The target was a DUF1330 domain-containing protein from Bacteroidota. Its site was a mostly helical surface that mixed charged, polar and nonpolar side chains, and the binder was a nanobody.

Target sequence: MIVYYINSYDIEDEAEFEKYPPKVRPLLEKYGAEVLASDTNALPVEGTARKMNAIIKFPSLEAALQCYNDPEYAAIKEIRHRSVKNCTMVLVKAFEKEL

Starting nanobody: QVQLVESGGGLVQAGGSLRLSCAASGFTSSIYAAYWYRQAPGKEREWVAAINLRTGTTRYADSVKGRFTISRDNAKNTVYLQMNSLKPEDTAVYYCNVFALLSDYEARDYWGQGTQVTVSA

Folding the sequences together gives this model.
């Protein structure tokens, strides 16, 4: 079953954060992920919006969790922790059948 | 009731060794990974080591690489951190952290309460 990471956060240290995407990209590829959106200037419609919003498709829940828990990600994750605030990451399930 | 209990901390002279243990109890579900973090007084918590409990793959922070080894005993549901060639800079409270999938709708991080490691000059 296809799942999506819905990730949002505010980037506080842009220079440090710039190290993050090129390091995470090989891990996303390893687990068959596809970045559907990565927007640093999302339009706030309601509530307190975060500046960075990303949608990342994974082929399964197992793939998404194995990516997050890959030891290679442990060090990469620390770059994100040092450089962003107000981060949330949630996994959502795709509909079983396309509408 | 899920619990993580760290043990094995203490006082040791520089150049010495300690082995930390993190015993997990109450888990009936998938534990994906385990981590060691440390926090020295007045400093931010830092990541030290990671192990994927399904593959056995490991990774270390540069500051401990070659001196520390993370390992597991799945039969005892326990994760270890072997710390060799200890330096005064390794003085910190060490925390065990695990990621577990409880169901398709619930994943959680669990943290131990920490064990003190003090390395004297």

The site ran from target E62 to E78 and included target K93 on a strand. Target residues are always labelled as such below; all others belong to the nanobody, numbered sequentially rather than by an antibody scheme.

All structures and outcomes came from computational prediction, not from an assay. Each variant was made from the parent sequence, the best design up to that point.

## Variant 1: positions 32, 101 and 105

The predicted effect of Y to N at position 32, L to M at 101 and Y to E at 105 was to weaken binding greatly. In CDR1, Y32 had hydrogen-bonded to target E62 and lain against target L65, Q66 and N69. In CDR3, L101 had touched target L65, and Y105 target K93. No reliable complex emerged, perhaps because asparagine could not cover the same surface as the ring at 32.

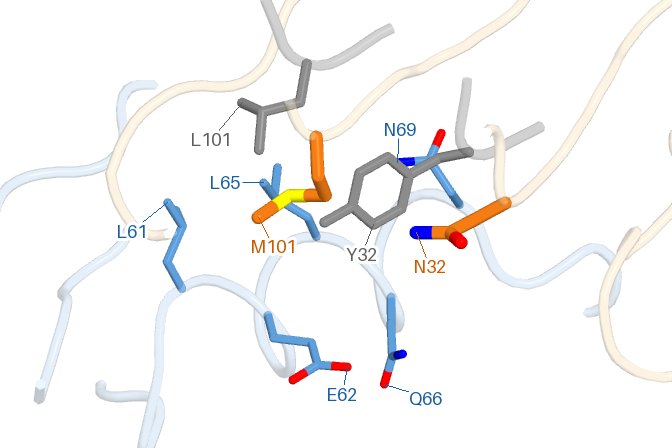
Y to N at 32 and L to M at 101 (old side chains gray, new orange), with target L61, E62, L65, Q66 and N69 (blue). Throughout, dashed lines are the polar contacts of just the one model drawn; the description keeps to bonds found in a majority of the models.

## Variant 2: positions 32 and 54

With Y to E at position 32 and R to S at 54, modelled binding was far weaker than the parent's. R54, in CDR2, had formed a salt bridge with target E62. Removing that positive charge while adding an acid nearby may explain why the nanobody found no convincing placement.

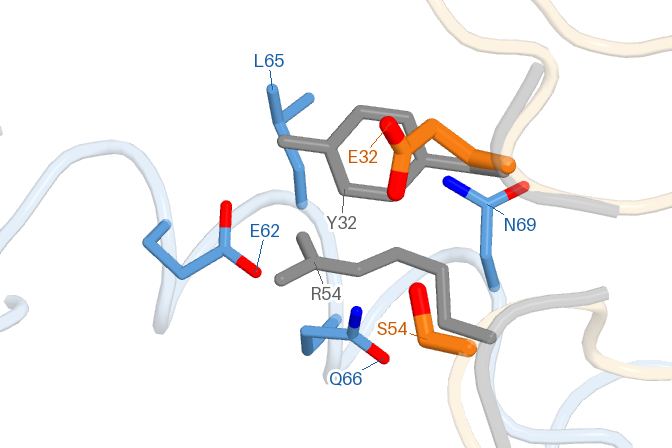
Y to E at 32 and R to S at 54, overlaid on the parent's pose near target E62 and Q66.

## Variant 3: positions 35, 52 and 105

Under Y to W at position 35, N to L at 52 and Y to M at 105, the predicted interaction was strongly disfavoured. Y35 had hydrogen-bonded to target N69, and N52 to target Q66. Leucine's side chain cannot make such a bond, but without a dependable structure no single mutation could be blamed.

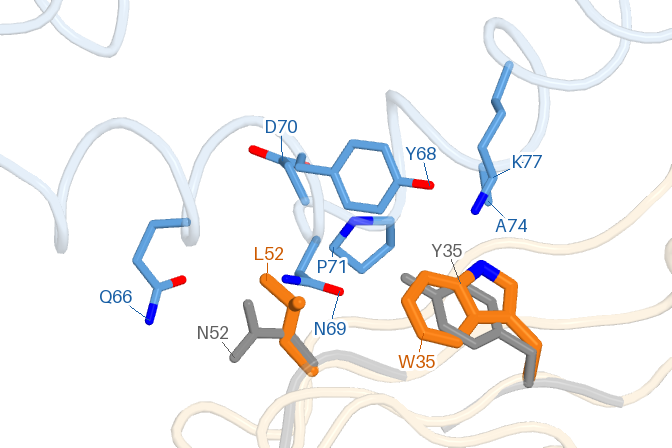
Y to W at 35 and N to L at 52, overlaid on the parent's pose near target Q66, N69 and P71.

## Variant 4: positions 31, 100 and 102

I to P at position 31, A to V at 100 and L to S at 102 made computed binding much weaker. None of the original residues had steadily touched the target, so contacts did not explain the result. Altered loop shape was one possibility.

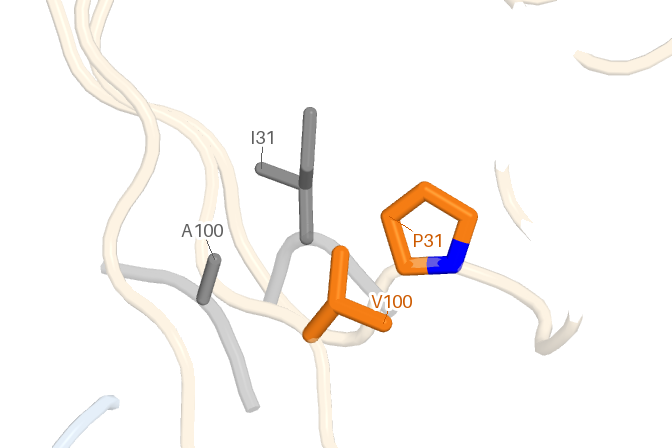
I to P at 31 and A to V at 100, with no target residue close enough to draw.

## Variant 5: positions 51 and 59

What I to V at position 51 and R to E at 59 did was weaken predicted binding sharply. I51 had only grazed target P71, whereas R59 had rested on it and paired with target E72. The new placement was uncertain, but two acids side by side would plausibly repel.

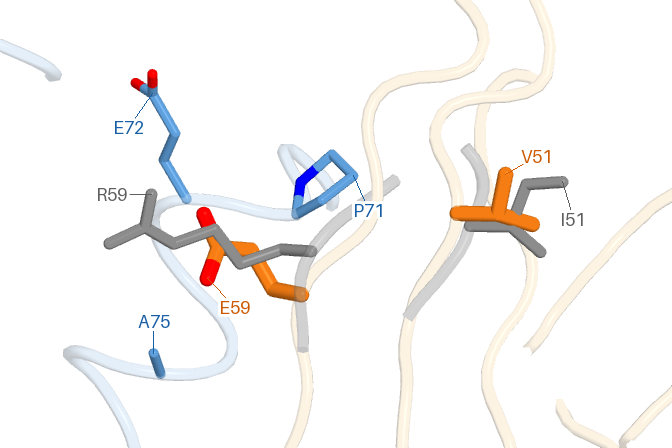
R to E at 59 and I to V at 51, near target P71, E72 and A75.

## Variant 6: positions 32, 50 and 59

For Y to F at position 32, A to G at 50 and R to E at 59, expected binding fell far below the parent's. The mutations removed the hydroxyl that bonded to target E62, a methyl against target P71 and the positive partner of target E72. Any of these might have cost the complex its defined arrangement.

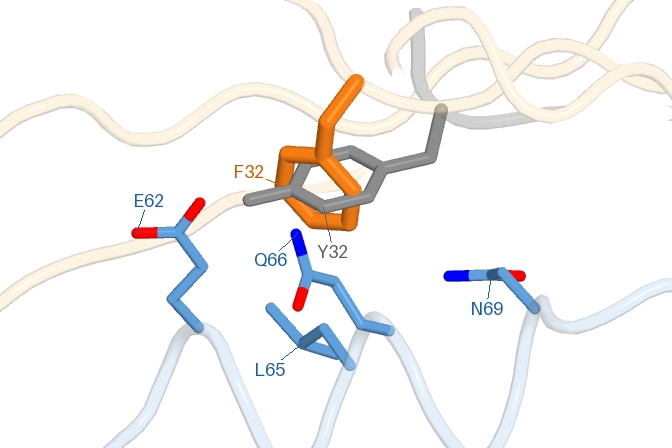
Y to F at 32, near target E62, L65, Q66 and N69.

## Variant 7: positions 32 and 51

With Y to R at position 32 and I to Q at 51, the modelled interaction was heavily disfavoured. Arginine could in principle pair with target E62, yet no trustworthy complex formed. Charge may have been a poor substitute for the ring, or glutamine may have disturbed CDR2.

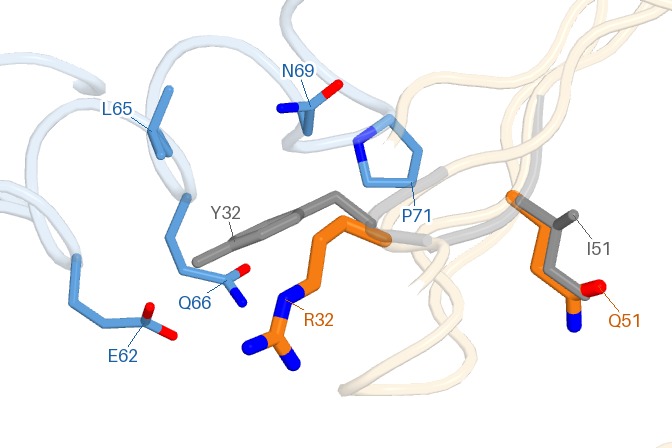
Y to R at 32 and I to Q at 51, overlaid on the parent's pose near target E62 and P71.

## Variant 8: positions 35, 50 and 54

Y to I at position 35, A to E at 50 and R to L at 54 made predicted binding far weaker. The side chains that had bonded to target N69 and E62 were gone, and a larger, charged residue replaced the alanine against target P71. Crowding seemed plausible, though the structure was too uncertain to show it.

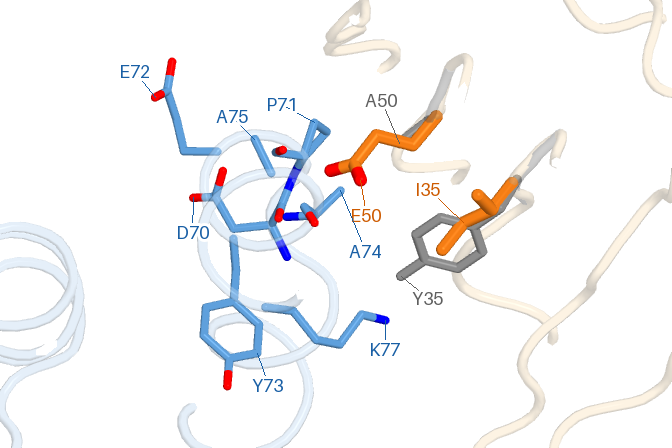
Y to I at 35 and A to E at 50, overlaid on the parent's pose near target P71 and A74.

## Variant 9: positions 32, 52 and 57

The computed effect of Y to D at position 32, N to L at 52 and T to I at 57 was a large loss of binding. N52 and T57 had both leaned on target P71, and no clear arrangement replaced the old one. An acid near target E62 and the lost bond to target Q66 were possible causes.

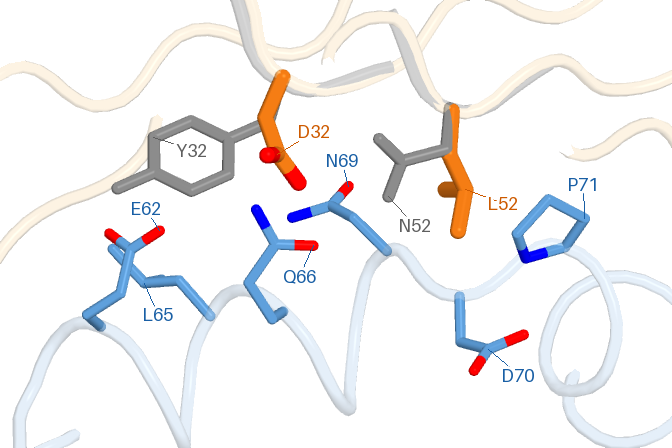
Y to D at 32 and N to L at 52, overlaid on the parent's pose near target E62, Q66 and P71.

## Variant 10: positions 33 and 57

With A to G at position 33 and T to S at 57, predicted binding was stronger than the parent's. Each mutation removed a methyl group. G33 only brushed target N69, where alanine had packed, while S57 stayed against target P71. The contacts did not explain the gain, though smaller residues may have eased the fit. This variant became the parent sequence.

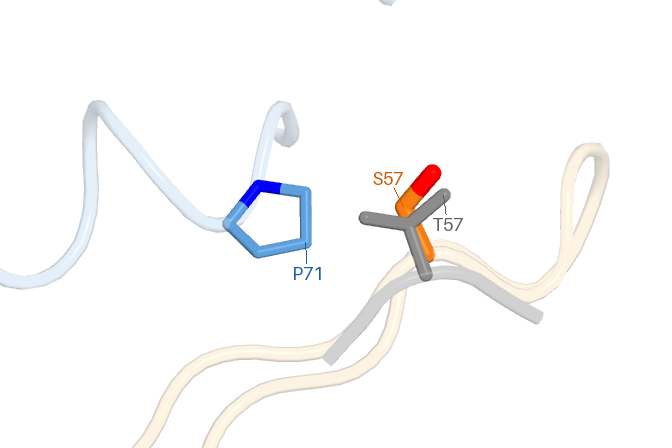
T to S at 57, beside target P71.

## Variant 11: positions 32, 51 and 58

Under Y to K at position 32, I to Y at 51 and T to N at 58, the computed interaction was strongly disfavoured. I51 and T58 had scarcely reached target P71, so losing the well-connected Y32 was the likelier reason that no reliable complex appeared.

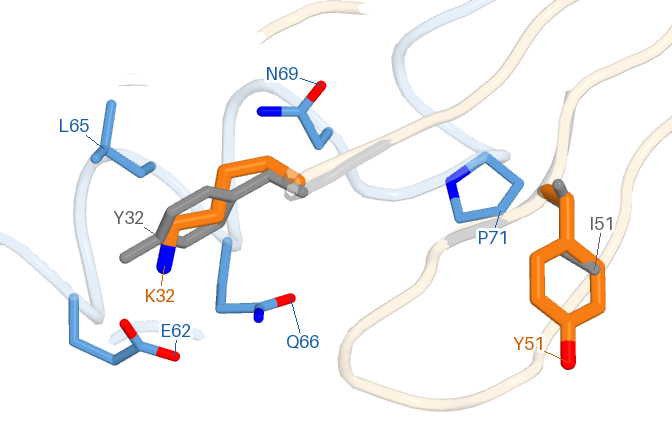
Y to K at 32 and I to Y at 51, overlaid on the parent's pose near target E62 and P71.

## Variant 12: positions 51, 57 and 105

I to L at position 51, S to N at 57 and Y to L at 105 made modelled binding weaker. N57 still met target P71, but L51 lost its faint touch there, and L105 did not keep tyrosine's contact with target K93. Either loss may have contributed.

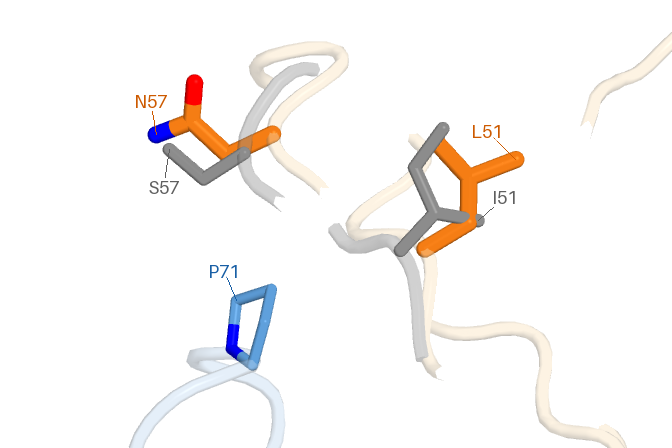
S to N at 57 and I to L at 51, near target P71.

## Variant 13: positions 104, 105 and 109

What D to E at position 104, Y to H at 105 and D to H at 109 did was strengthen predicted binding. D104 had made a backbone hydrogen bond to target K93; the longer E104 lay against that lysine and formed a salt bridge. H105 touched it less than tyrosine had. H109 packed against and hydrogen-bonded to target Y68, whereas aspartate had lacked a steady partner. The new contacts probably helped, and all three mutations entered the parent sequence.

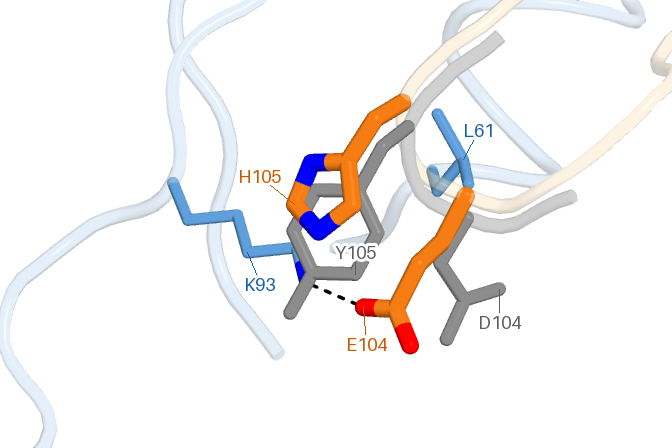
D to E at 104 and Y to H at 105, near target L61 and K93.

## Variant 14: positions 59 and 105

For R to G at position 59 and H to Y at 105, expected binding was about level with the parent's. In this parent R59 rested on target P71 without a salt bridge, which may explain why glycine's fainter contact was tolerated. Either ring at 105 only skimmed target K93. The parent sequence was kept.

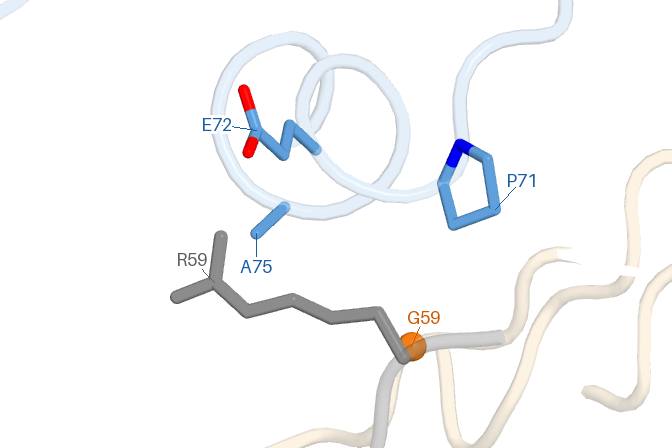
R to G at 59, near target P71, E72 and A75.

## Variant 15: positions 30, 31 and 35

Under S to R at position 30, I to L at 31 and Y to W at 35, the modelled interaction was favoured. Positions 30 and 31 made no steady contact before or after. W35 gave up tyrosine's hydrogen bond to target N69 and only lightly touched target N69, A74 and K77.

Elsewhere, G33 gained a backbone hydrogen bond to target N69, framework Y37 bonded to target E78, and R59 met target E72. This suggested a small resettling of the interface, and that W35, also present in variant 3, was acceptable in a suitable context. All three mutations were carried forward.

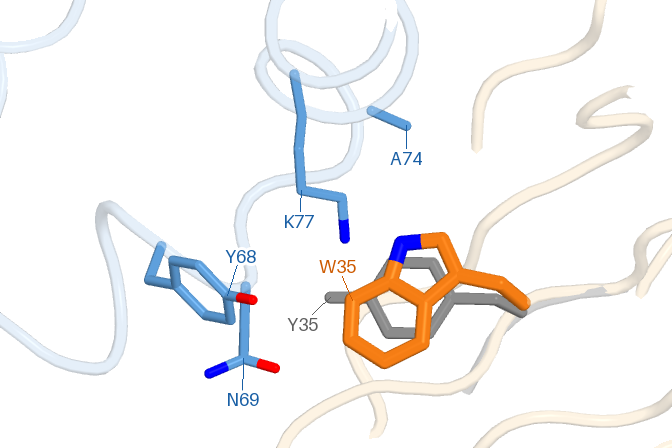
Y to W at 35, near target Y68, N69, A74 and K77.

## Variant 16: positions 33 and 51

G to Q at position 33 and I to L at 51 made predicted binding much weaker. I51 had hardly touched the target, but the G33 backbone had bonded to target N69. Glutamine may have been too bulky for that close approach, although no dependable structure confirmed this.

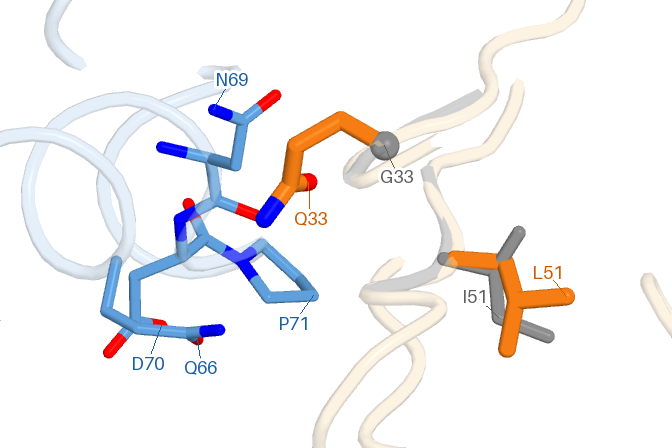
G to Q at 33 and I to L at 51, overlaid on the parent's pose near target N69 and P71.

## Variant 17: positions 32 and 51

The effect of Y to F at position 32 and I to Y at 51 was to weaken computed binding greatly. F32 still lay against target E62, L65 and N69 but lacked the hydrogen bond. Y51, like isoleucine, only grazed target P71, and S57 lost its packing there. The missing hydroxyl, a displaced CDR2 or both could have been responsible.

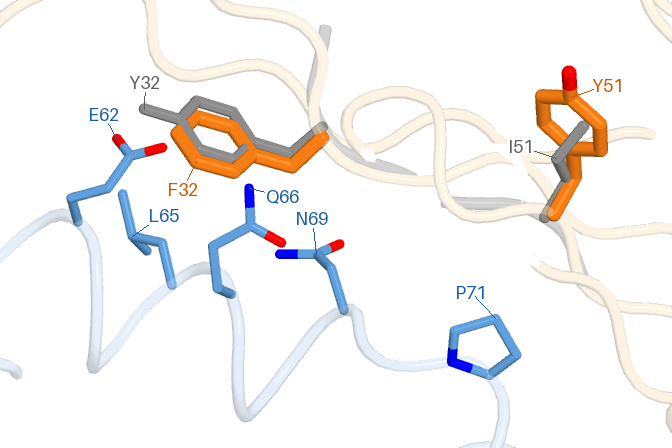
Y to F at 32 and I to Y at 51, near target E62, L65, N69 and P71.

## The design and its lessons

Variant 15 was the best overall. It also carried the mutations of variants 10 and 13, and its confidently modelled interface was predicted to be far better than the starting one.

Final sequence: QVQLVESGGGLVQAGGSLRLSCAASGFTSRLYGAWWYRQAPGKEREWVAAINLRTGSTRYADSVKGRFTISRDNAKNTVYLQMNSLKPEDTAVYYCNVFALLSEHEARHYWGQGTQVTVSA

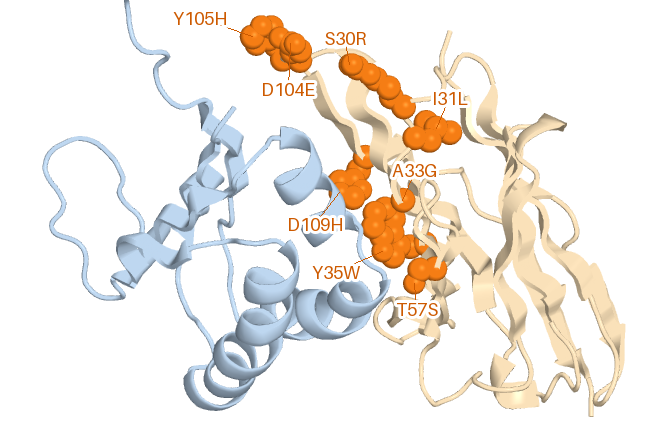
The final complex, with the target pale blue, the nanobody pale orange and side chains that differ from the start as orange spheres.

The predictions favoured tyrosine at 32 and arginine at 54 around target E62, glycine at 33 against target N69, and asparagine at 52 bonding to target Q66. Small residues at 50 and 57 suited target P71, with R59 beside target E72. Nonpolar F99 and L101 covered target L65, while framework Y37 and W47 met target E78. An acid at 104 reaching target K93 and a histidine at 109 against target Y68 were favoured as part of one set of mutations.

The predictions argued against replacing Y32 or R54, adding bulk at 33, and placing leucine at 52 or an acid at 50 or 59. Every variant that altered I51 also fared worse, despite its slight contact. Because no mutation was tested alone, these preferences remained inferences from combinations.